The surface this binder covers is mostly helical, with nonpolar patches set among threonines, histidines and charged side chains. It belongs to a PRD domain-containing protein from Atopobiaceae.

Target sequence: MERDELDERIEVLRSCGFVDDAQARELEGMAEALVRECGVSRESEVLATLVTHVAAALRRVREGEPITPLAPETLQDVRESPVYEEALRIQRELLDIISTELPDAEKDFVLVHVGGLLLSQANE

Starting minibinder, 83 residues: GIESLARAYRRIRRMSLEQAQRFLRRLEKRTTDPKLLKEVKKALKKLEKAEGDRRARLLVEIMLAMILDKYHAEAQKVLEELQ

Predicted complex (target, then binder):
Amino acid sequence: MERDELDERIEVLRSCGFVDDAQARELEGMAEALVRECGVSRESEVLATLVTHVAAALRRVREGEPITPLAPETLQDVRESPVYEEALRIQRELLDIISTELPDAEKDFVLVHVGGLLLSQANE
Amino acid sequence: GIESLARAYRRIRRMSLEQAQRFLRRLEKRTTDPKLLKEVKKALKKLEKAEGDRRARLLVEIMLAMILDKYHAEAQKVLEELQ
């Protein structure tokens, strides 16, 4: 069913060992929070990307593999955007759902993805 | 910037199997990073089994997105070359 693409993505992430059962439920909760808070469709490409990115971040933390930090100009784009304060609020909510403490570089990636999501909604 | 990154993830999600293969083979050819090369080869191997298998196709997409997460500068350059 087309409406279950996000659920299928999370199931692939779980069954292939990227996240465990508890983390998969956290990703589902995160996606639900974004649908509720931002009014995005479950079929949103940006939502799917955010879910995948957080799953990848959780795997990187588990395996001790830090990411390369985002370029400073990409972070500055978010800070200068009209959605910055909303993106920070939502980022905080999402990080509270995820029980694993993420490093700052990963939190920055979440912020950029949330900012991108909010900007895509504003352009509708 | 943020739009360029969003565009890259959108392209990754929308790739056909042929487009994914071209992307991965171009990365394989360009990179000198042995860790990236290892990930590219893993993704190419999974891609061989993705024809007609929706779950395997989704796994390849996820692997491509994870490559973009960790190696975004190199991946974006290859995406630009393939336009």
């Amino acid at each position: 069913m087309e409406r279950d693409e996000l659920d299928e993505r999370i199931e692939v992430l779980r069954s292939c060992g990227f996240v465990d059962d508890a983390q998969a439920r956290e990703l589902e909760g995160m996606a639900e929070a974004l649908v509720r808070e931002c009014g995005v469709s479950r079929e949103s490409e940006v939502l799917a990307t955010l879910v995948t990115h957080v799953a990848a971040a959780l795997r990187r933390v588990r395996e001790g593999e830090p990411i390369t930090p985002l370029a400073p100009e990409t972070l500055q784009d978010v800070r200068e955007s009209p959605v910055y304060e909303e993106a920070l609020r939502i980022q905080r909510e999402l990080l509270d759902i995820i029980s694993t403490e993420l490093p700052d570089a990963e939190k920055d990636f979440v912020l950029v993805h949330v900012g991108g999501l909010l900007l895509s909604q504003a352009n509708e | 910037g943020i739009e360029s990154l969003a565009r890259a993830y959108r392209r990754i999600r929308r790739m056909s199997l042929e487009q994914a293969q071209r992307f991965l083979r171009r990365l394989e050819k360009r990179t000198t990073d042995p860790k990236l090369l290892k990930e590219v080869k893993k993704a190419l191997k999974k891609l061989e089994k993705a024809e007609g298998d929706r779950r395997a196709r989704l796994l390849v997409e996820i692997m491509l997105a994870m490559i973009l997460d960790k190696y975004h500068a190199e991946a974006q350059k290859v995406l630009e070359e393939l336009q």

Every structure and every effect on binding here is a computer's judgment of a modelled interface, not a measurement.

The binder's helix 4 lays L58, L59, I62 and M66 across a patch that includes target V12, L13, F18 and A56. Its helix 1 sets I2 against target V112, and Y9 against target T49 and H113. Each candidate carries mutations in the binder and is compared with the parent, the best design so far.

Would D69->N make the binder hold the target any differently from the parent?

Prediction: Yes, more weakly. The amide keeps the hydrogen bond to target H53, but the salt bridge with target R60 becomes an ordinary hydrogen bond. Since the shapes are so alike, the negative charge seems to matter.

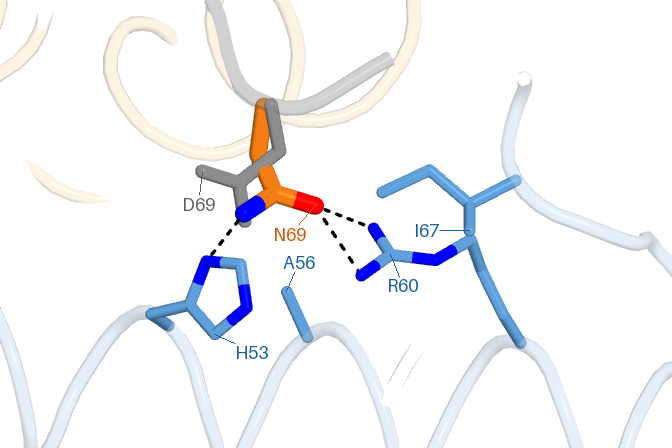
D69->N beside target H53, A56, R60 and I67, with the old side chain gray, the new one orange and target residues blue. Each close-up shows one of several predicted models, with close polar atoms joined by dashes; only those that persist from model to model count as bonds in the text.

Do L58->D and L59->F together strengthen the binder's hold?

Prediction: No, binding gets far weaker. The leucines cover target E8, R9, V12, C16 and F18, whereas this candidate cannot be placed reliably on the target. A carboxylate near target E8 and V12 or a crowded ring could be responsible.

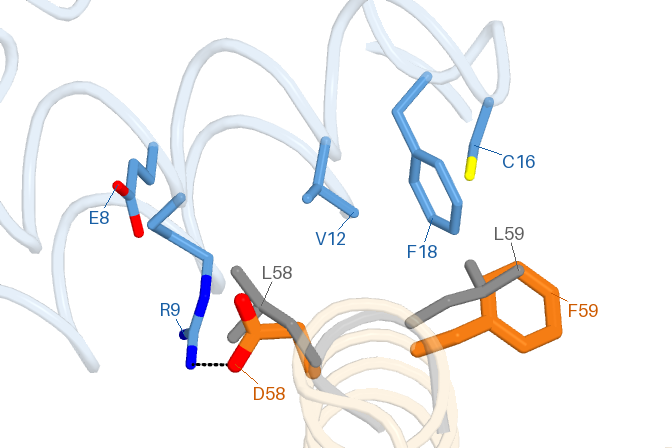
L58->D and L59->F with target E8, R9, V12, C16 and F18.

Is the effect of R10->K with E61->S on affinity enhancing, neutral or detrimental?

Prediction: Detrimental. Binder R10 only grazes target E45, and lysine finds no lasting partner. Serine gives up the salt bridge from E61 to target R9, which looks the larger loss, though the mutations are not separated.

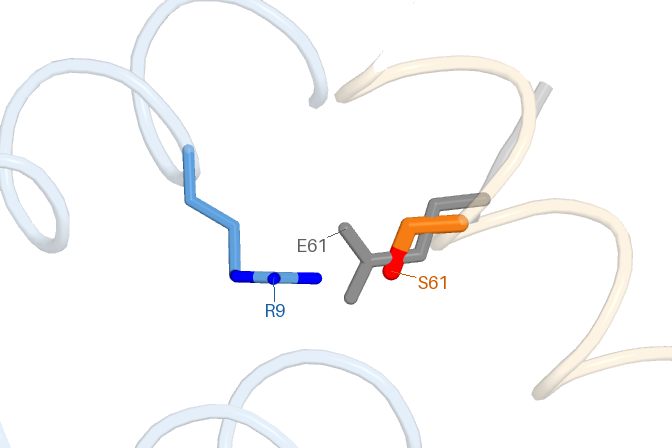
E61->S with target R9.

Would R13->I plus L58->H tighten or loosen the grip?

Prediction: Loosen it. Isoleucine rests against target E45 and T49 but forfeits the arginine's salt bridge with target E5. Histidine keeps the leucine's neighbours and adds hydrogen bonds to target E5 and R9. New polar contacts may not repay the cost of shedding water, but either mutation could be to blame.

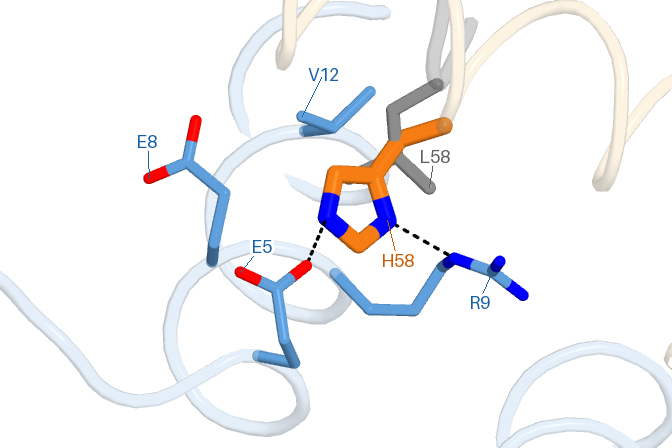
L58->H with target E5, E8, R9 and V12.

Does the candidate with L58->M and A65->Q lose affinity?

Prediction: No, it gains affinity. Methionine covers target E8, R9 and V12, as leucine does. Where alanine hardly reaches target T52, glutamine lies against both T49 and T52 and hydrogen-bonds to the T49 backbone. That reach plausibly helps, although the gain belongs to the pair, and both are carried forward.

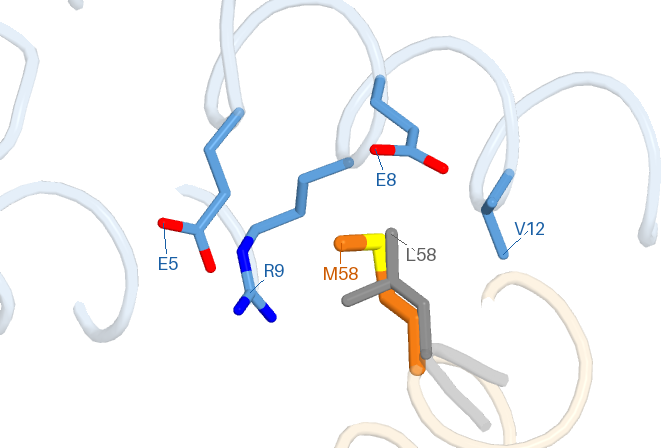
L58->M with target E5, E8, R9 and V12.

Might I2->W with D69->E be expected to bind more poorly?

Prediction: No; it should bind better. Tryptophan keeps the isoleucine's contacts with target D77 and L119, and its broad ring spreads onto target V78, S81, G115 and G116. The longer glutamate retains target H53, touches F109 and restores the salt bridge to R60, which the parent lacks. Either may contribute, and both pass into the new parent.

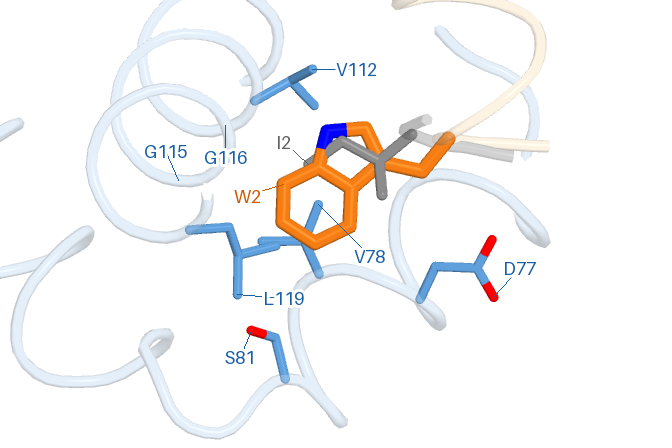
I2->W with target D77, V78, S81, V112, G115, G116 and L119.

Would E61->K and H72->Y leave the binder binding any differently?

Prediction: No, essentially no differently. Neither ring at binder position 72 has a steady partner. Lysine loses the salt bridge with target R9, and the contacts do not explain why the pair tolerates this. The parent stays.

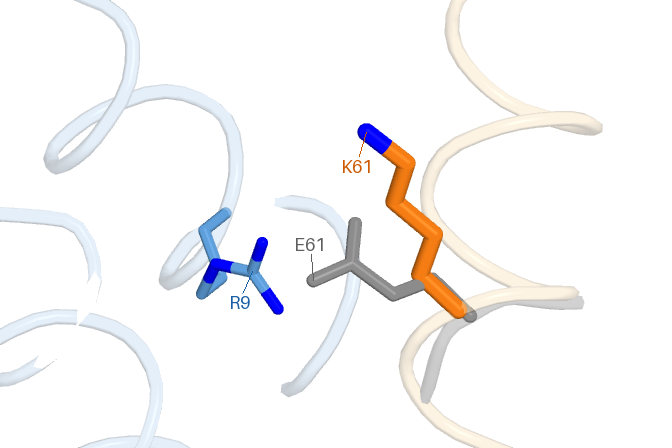
E61->K with target R9.

Does A6->M strengthen the hold on the target?

Prediction: Yes, it strengthens binding. Alanine makes no lasting contact, while methionine reaches target V112 and H113. A flexible, nonpolar side chain probably fills unused space here. This mutation acts alone, so it earns the credit, and it joins the parent.

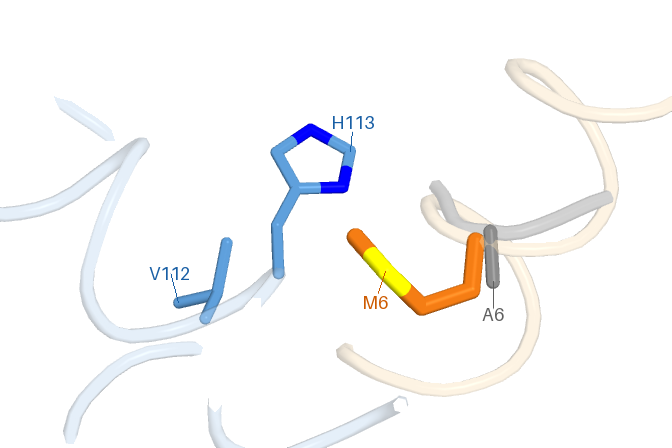
A6->M with target V112 and H113.

How should we classify W2->H with Q65->H: enhancing, neutral or detrimental?

Prediction: Detrimental. The smaller ring at binder position 2 no longer touches target S81 or L119. Histidine at 65 adds contact with target H53 but drops the hydrogen bond to the target T49 backbone. Either loss could account for the result.

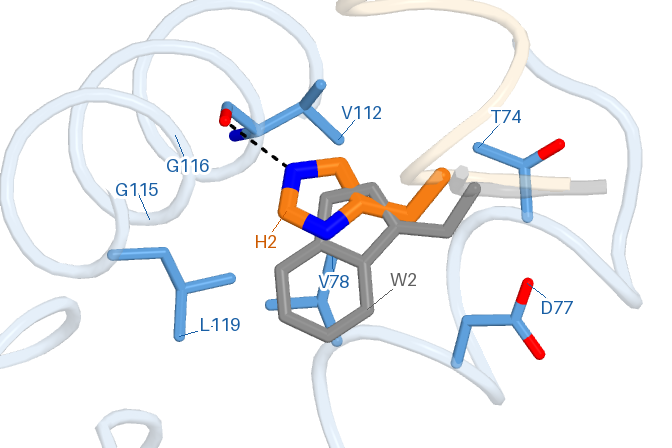
W2->H with target T74, D77, V78, V112, G115, G116 and L119.

Would Y9->K tighten or loosen the grip?

Prediction: Loosen it, by a lot. Lysine still touches target T49 and H113, but it puts a thin, charged chain where a broad ring sits. Elsewhere, binder W2 and Q65 lose their hydrogen bonds to the target backbone, suggesting that tyrosine helps seat the surrounding interface.

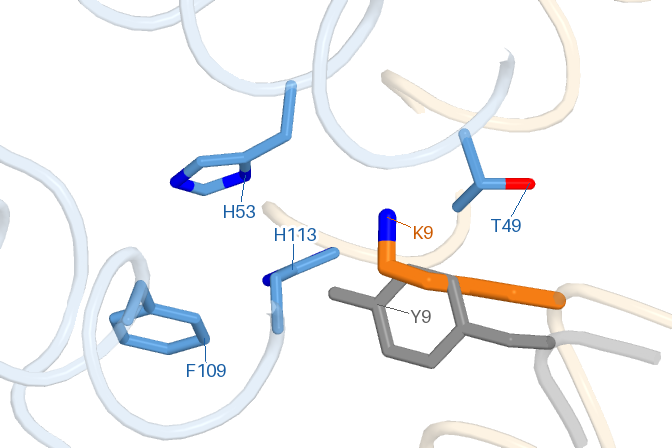
Y9->K with target T49, H53, F109 and H113.

Does the E69->I candidate lose affinity?

Prediction: Yes, affinity is lost. Isoleucine nestles against target H53, I67 and F109, but can neither hydrogen-bond to H53 nor pair with R60. Nonpolar contact apparently cannot replace the acid here.

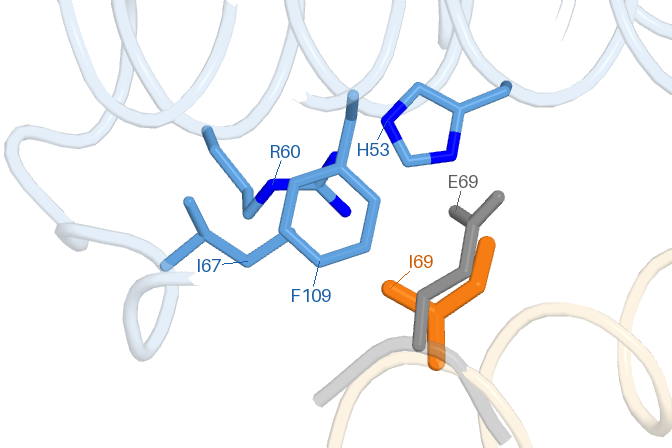
E69->I with target H53, R60, I67 and F109.

Might a candidate carrying R54->S and Q65->L bind more poorly?

Prediction: Yes, poorer binding is expected. Serine surrenders the arginine's salt bridge with target E8. Leucine keeps contact with target T52 but loses T49, including its backbone hydrogen bond. Each mutation removes a polar link, and their shares of the cost are unknown.

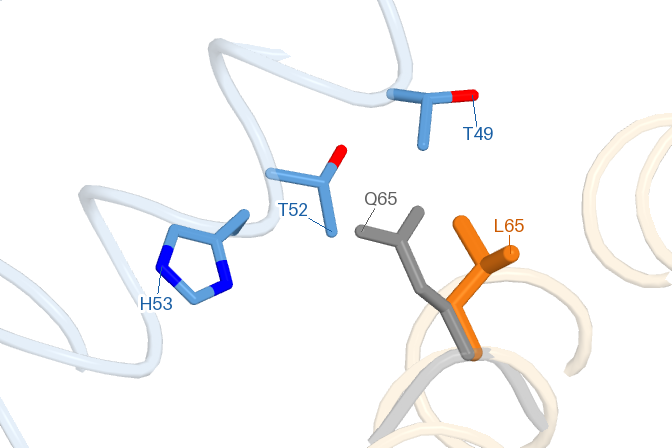
Q65->L with target T49, T52 and H53.

Would R55->F with H72->Y change how strongly the binder binds?

Prediction: No, hardly at all. Phenylalanine trades the arginine's salt bridge with target E8 for contact with target S15 and C16, while staying on V12. Binder H72 only brushes target T68 and P69, and tyrosine finds no steady partner. Neither mutation is kept.

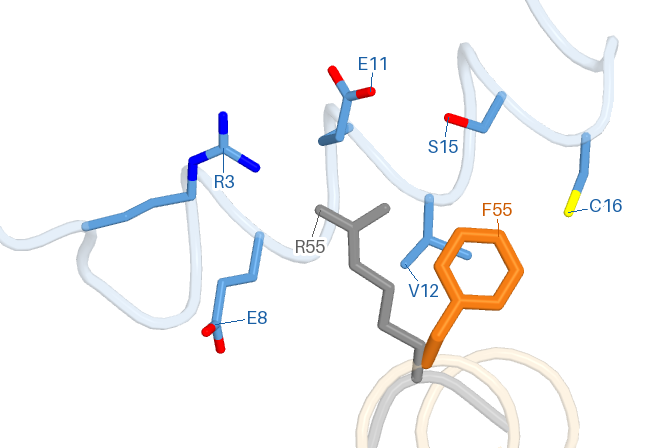
R55->F with target R3, E8, E11, V12, S15 and C16.

Does R55->F on its own strengthen the hold?

Prediction: No, binding stays roughly where it is. The ring again lies on target V12, S15 and C16. That packing, with relief from the like charge of target R3, may offset the lost salt bridge. The parent keeps arginine.

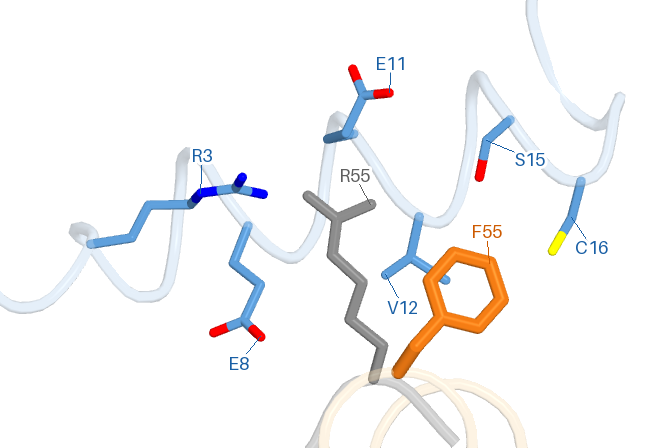
R55->F beside target R3, E8, E11, V12, S15 and C16.

Is R55->P with A73->G enhancing, neutral or detrimental for affinity?

Prediction: Neutral. Proline only skims target E8 and V12, and binder position 73 has no regular contact either way. Both new residues tend to destabilize helices, yet the pair is tolerated, so the arginine's contacts seem to add little overall. The parent is unchanged.

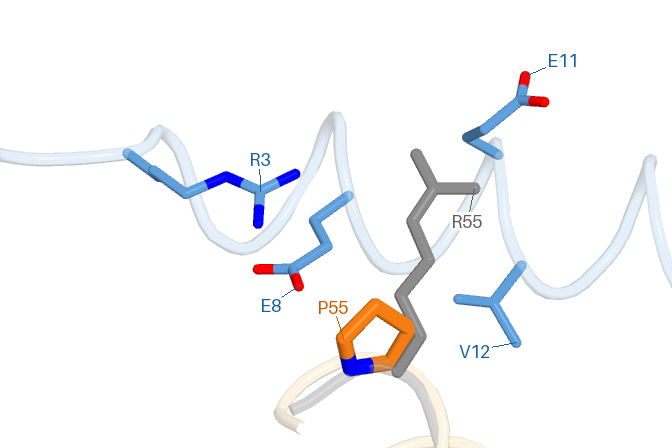
R55->P with target R3, E8, E11 and V12.

Would Q65->D tighten or loosen the grip?

Prediction: Loosen it greatly. The shorter aspartate scarcely reaches target T49 and T52, and the hydrogen bond to the T49 backbone disappears. A carboxylate cannot donate a hydrogen bond as an amide can, and probably leaves a poorly satisfied charge within the interface.

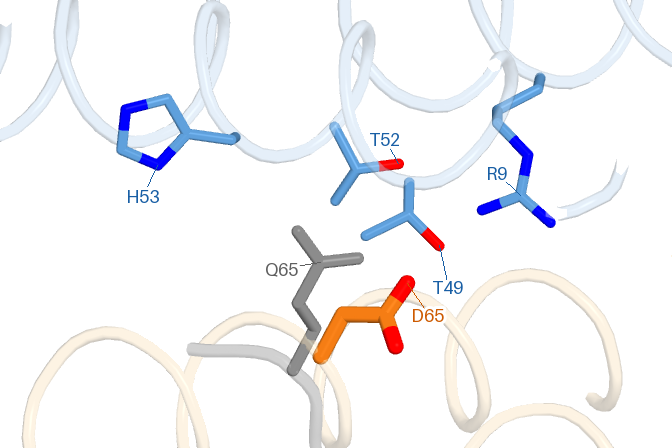
Q65->D with target R9, T49, T52 and H53.

Does the E61->I candidate lose affinity?

Prediction: Yes, it does. The salt bridge with target R9 goes, and isoleucine makes no stable contact in return. The earlier candidate with lysine here loses the same bridge at no predicted cost, however, so the bridge alone is an incomplete explanation.

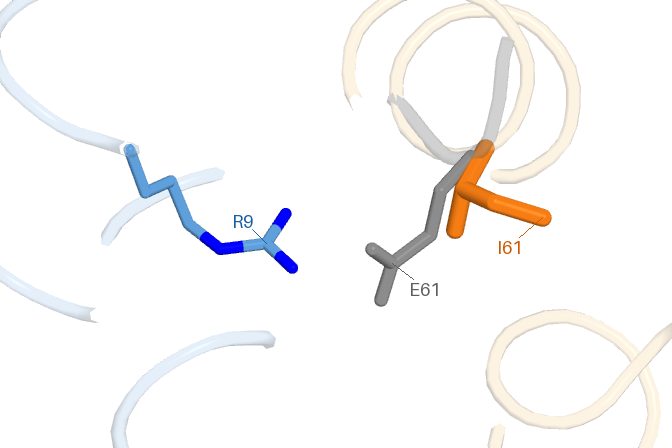
E61->I with target R9.

Might Q65->R with M66->D be expected to bind more poorly?

Prediction: Yes, it should bind more poorly. Arginine pairs with target E45 and hydrogen-bonds to T49, but loses the backbone bond and approaches the positive target R9. Aspartate pairs with target R60, abandoning the methionine's contact with F18 and A56. The new salt bridges apparently do not cover the combined losses.

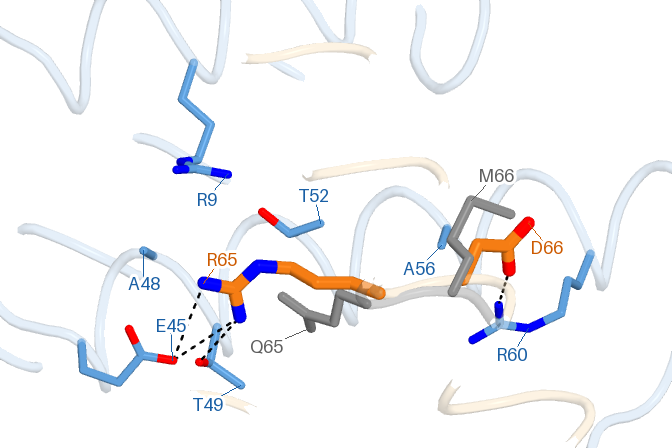
Q65->R and M66->D with target R9, E45, A48, T49, T52, A56 and R60.

The best design overall carries I2->W, A6->M, L58->M, A65->Q and D69->E. Its interface is modelled with confidence, and it is predicted to bind far better than the starting design.

Final sequence: GWESLMRAYRRIRRMSLEQAQRFLRRLEKRTTDPKLLKEVKKALKKLEKAEGDRRARMLVEIMLQMILEKYHAEAQKVLEELQ

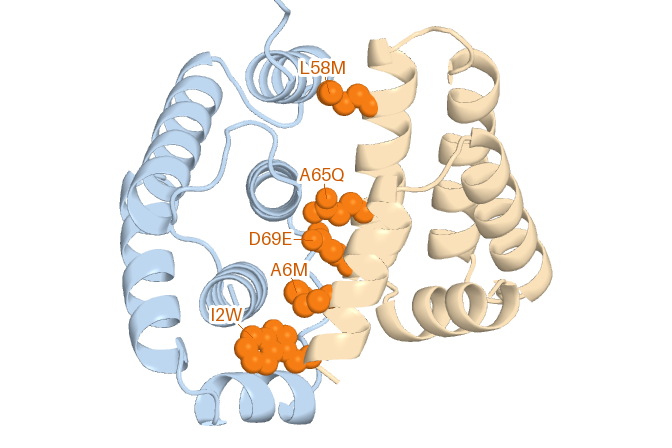
The final complex, with the target pale blue, the binder pale orange and side chains that differ from the start as orange spheres.

So what does this target want from a binder? On helix 1, the predictions favor large, uncharged side chains: tryptophan at 2 against target V78, V112 and L119, methionine at 6 on target V112 and H113, and tyrosine at 9 against target T49 and H113. Single mutations support positions 6 and 9, while the case for tryptophan rests on paired ones.

On helix 4, they favor nonpolar residues at 58, 59, 62 and 66 over the patch around target V12 and F18, although 62 is never varied. They also favor glutamine at 65 to reach the target T49 backbone, and an acid at 69 to engage target H53 and R60. Glutamate at 61 is worth keeping on mixed evidence, while binder positions 55, 72 and 73 tolerate the changes tried.

The predictions argue most strongly against lysine at binder position 9, aspartate at 65, and aspartate at 58 combined with phenylalanine at 59. They also discourage removing the charge at 69, or giving up fitted packing and a backbone hydrogen bond in exchange for extra salt bridges.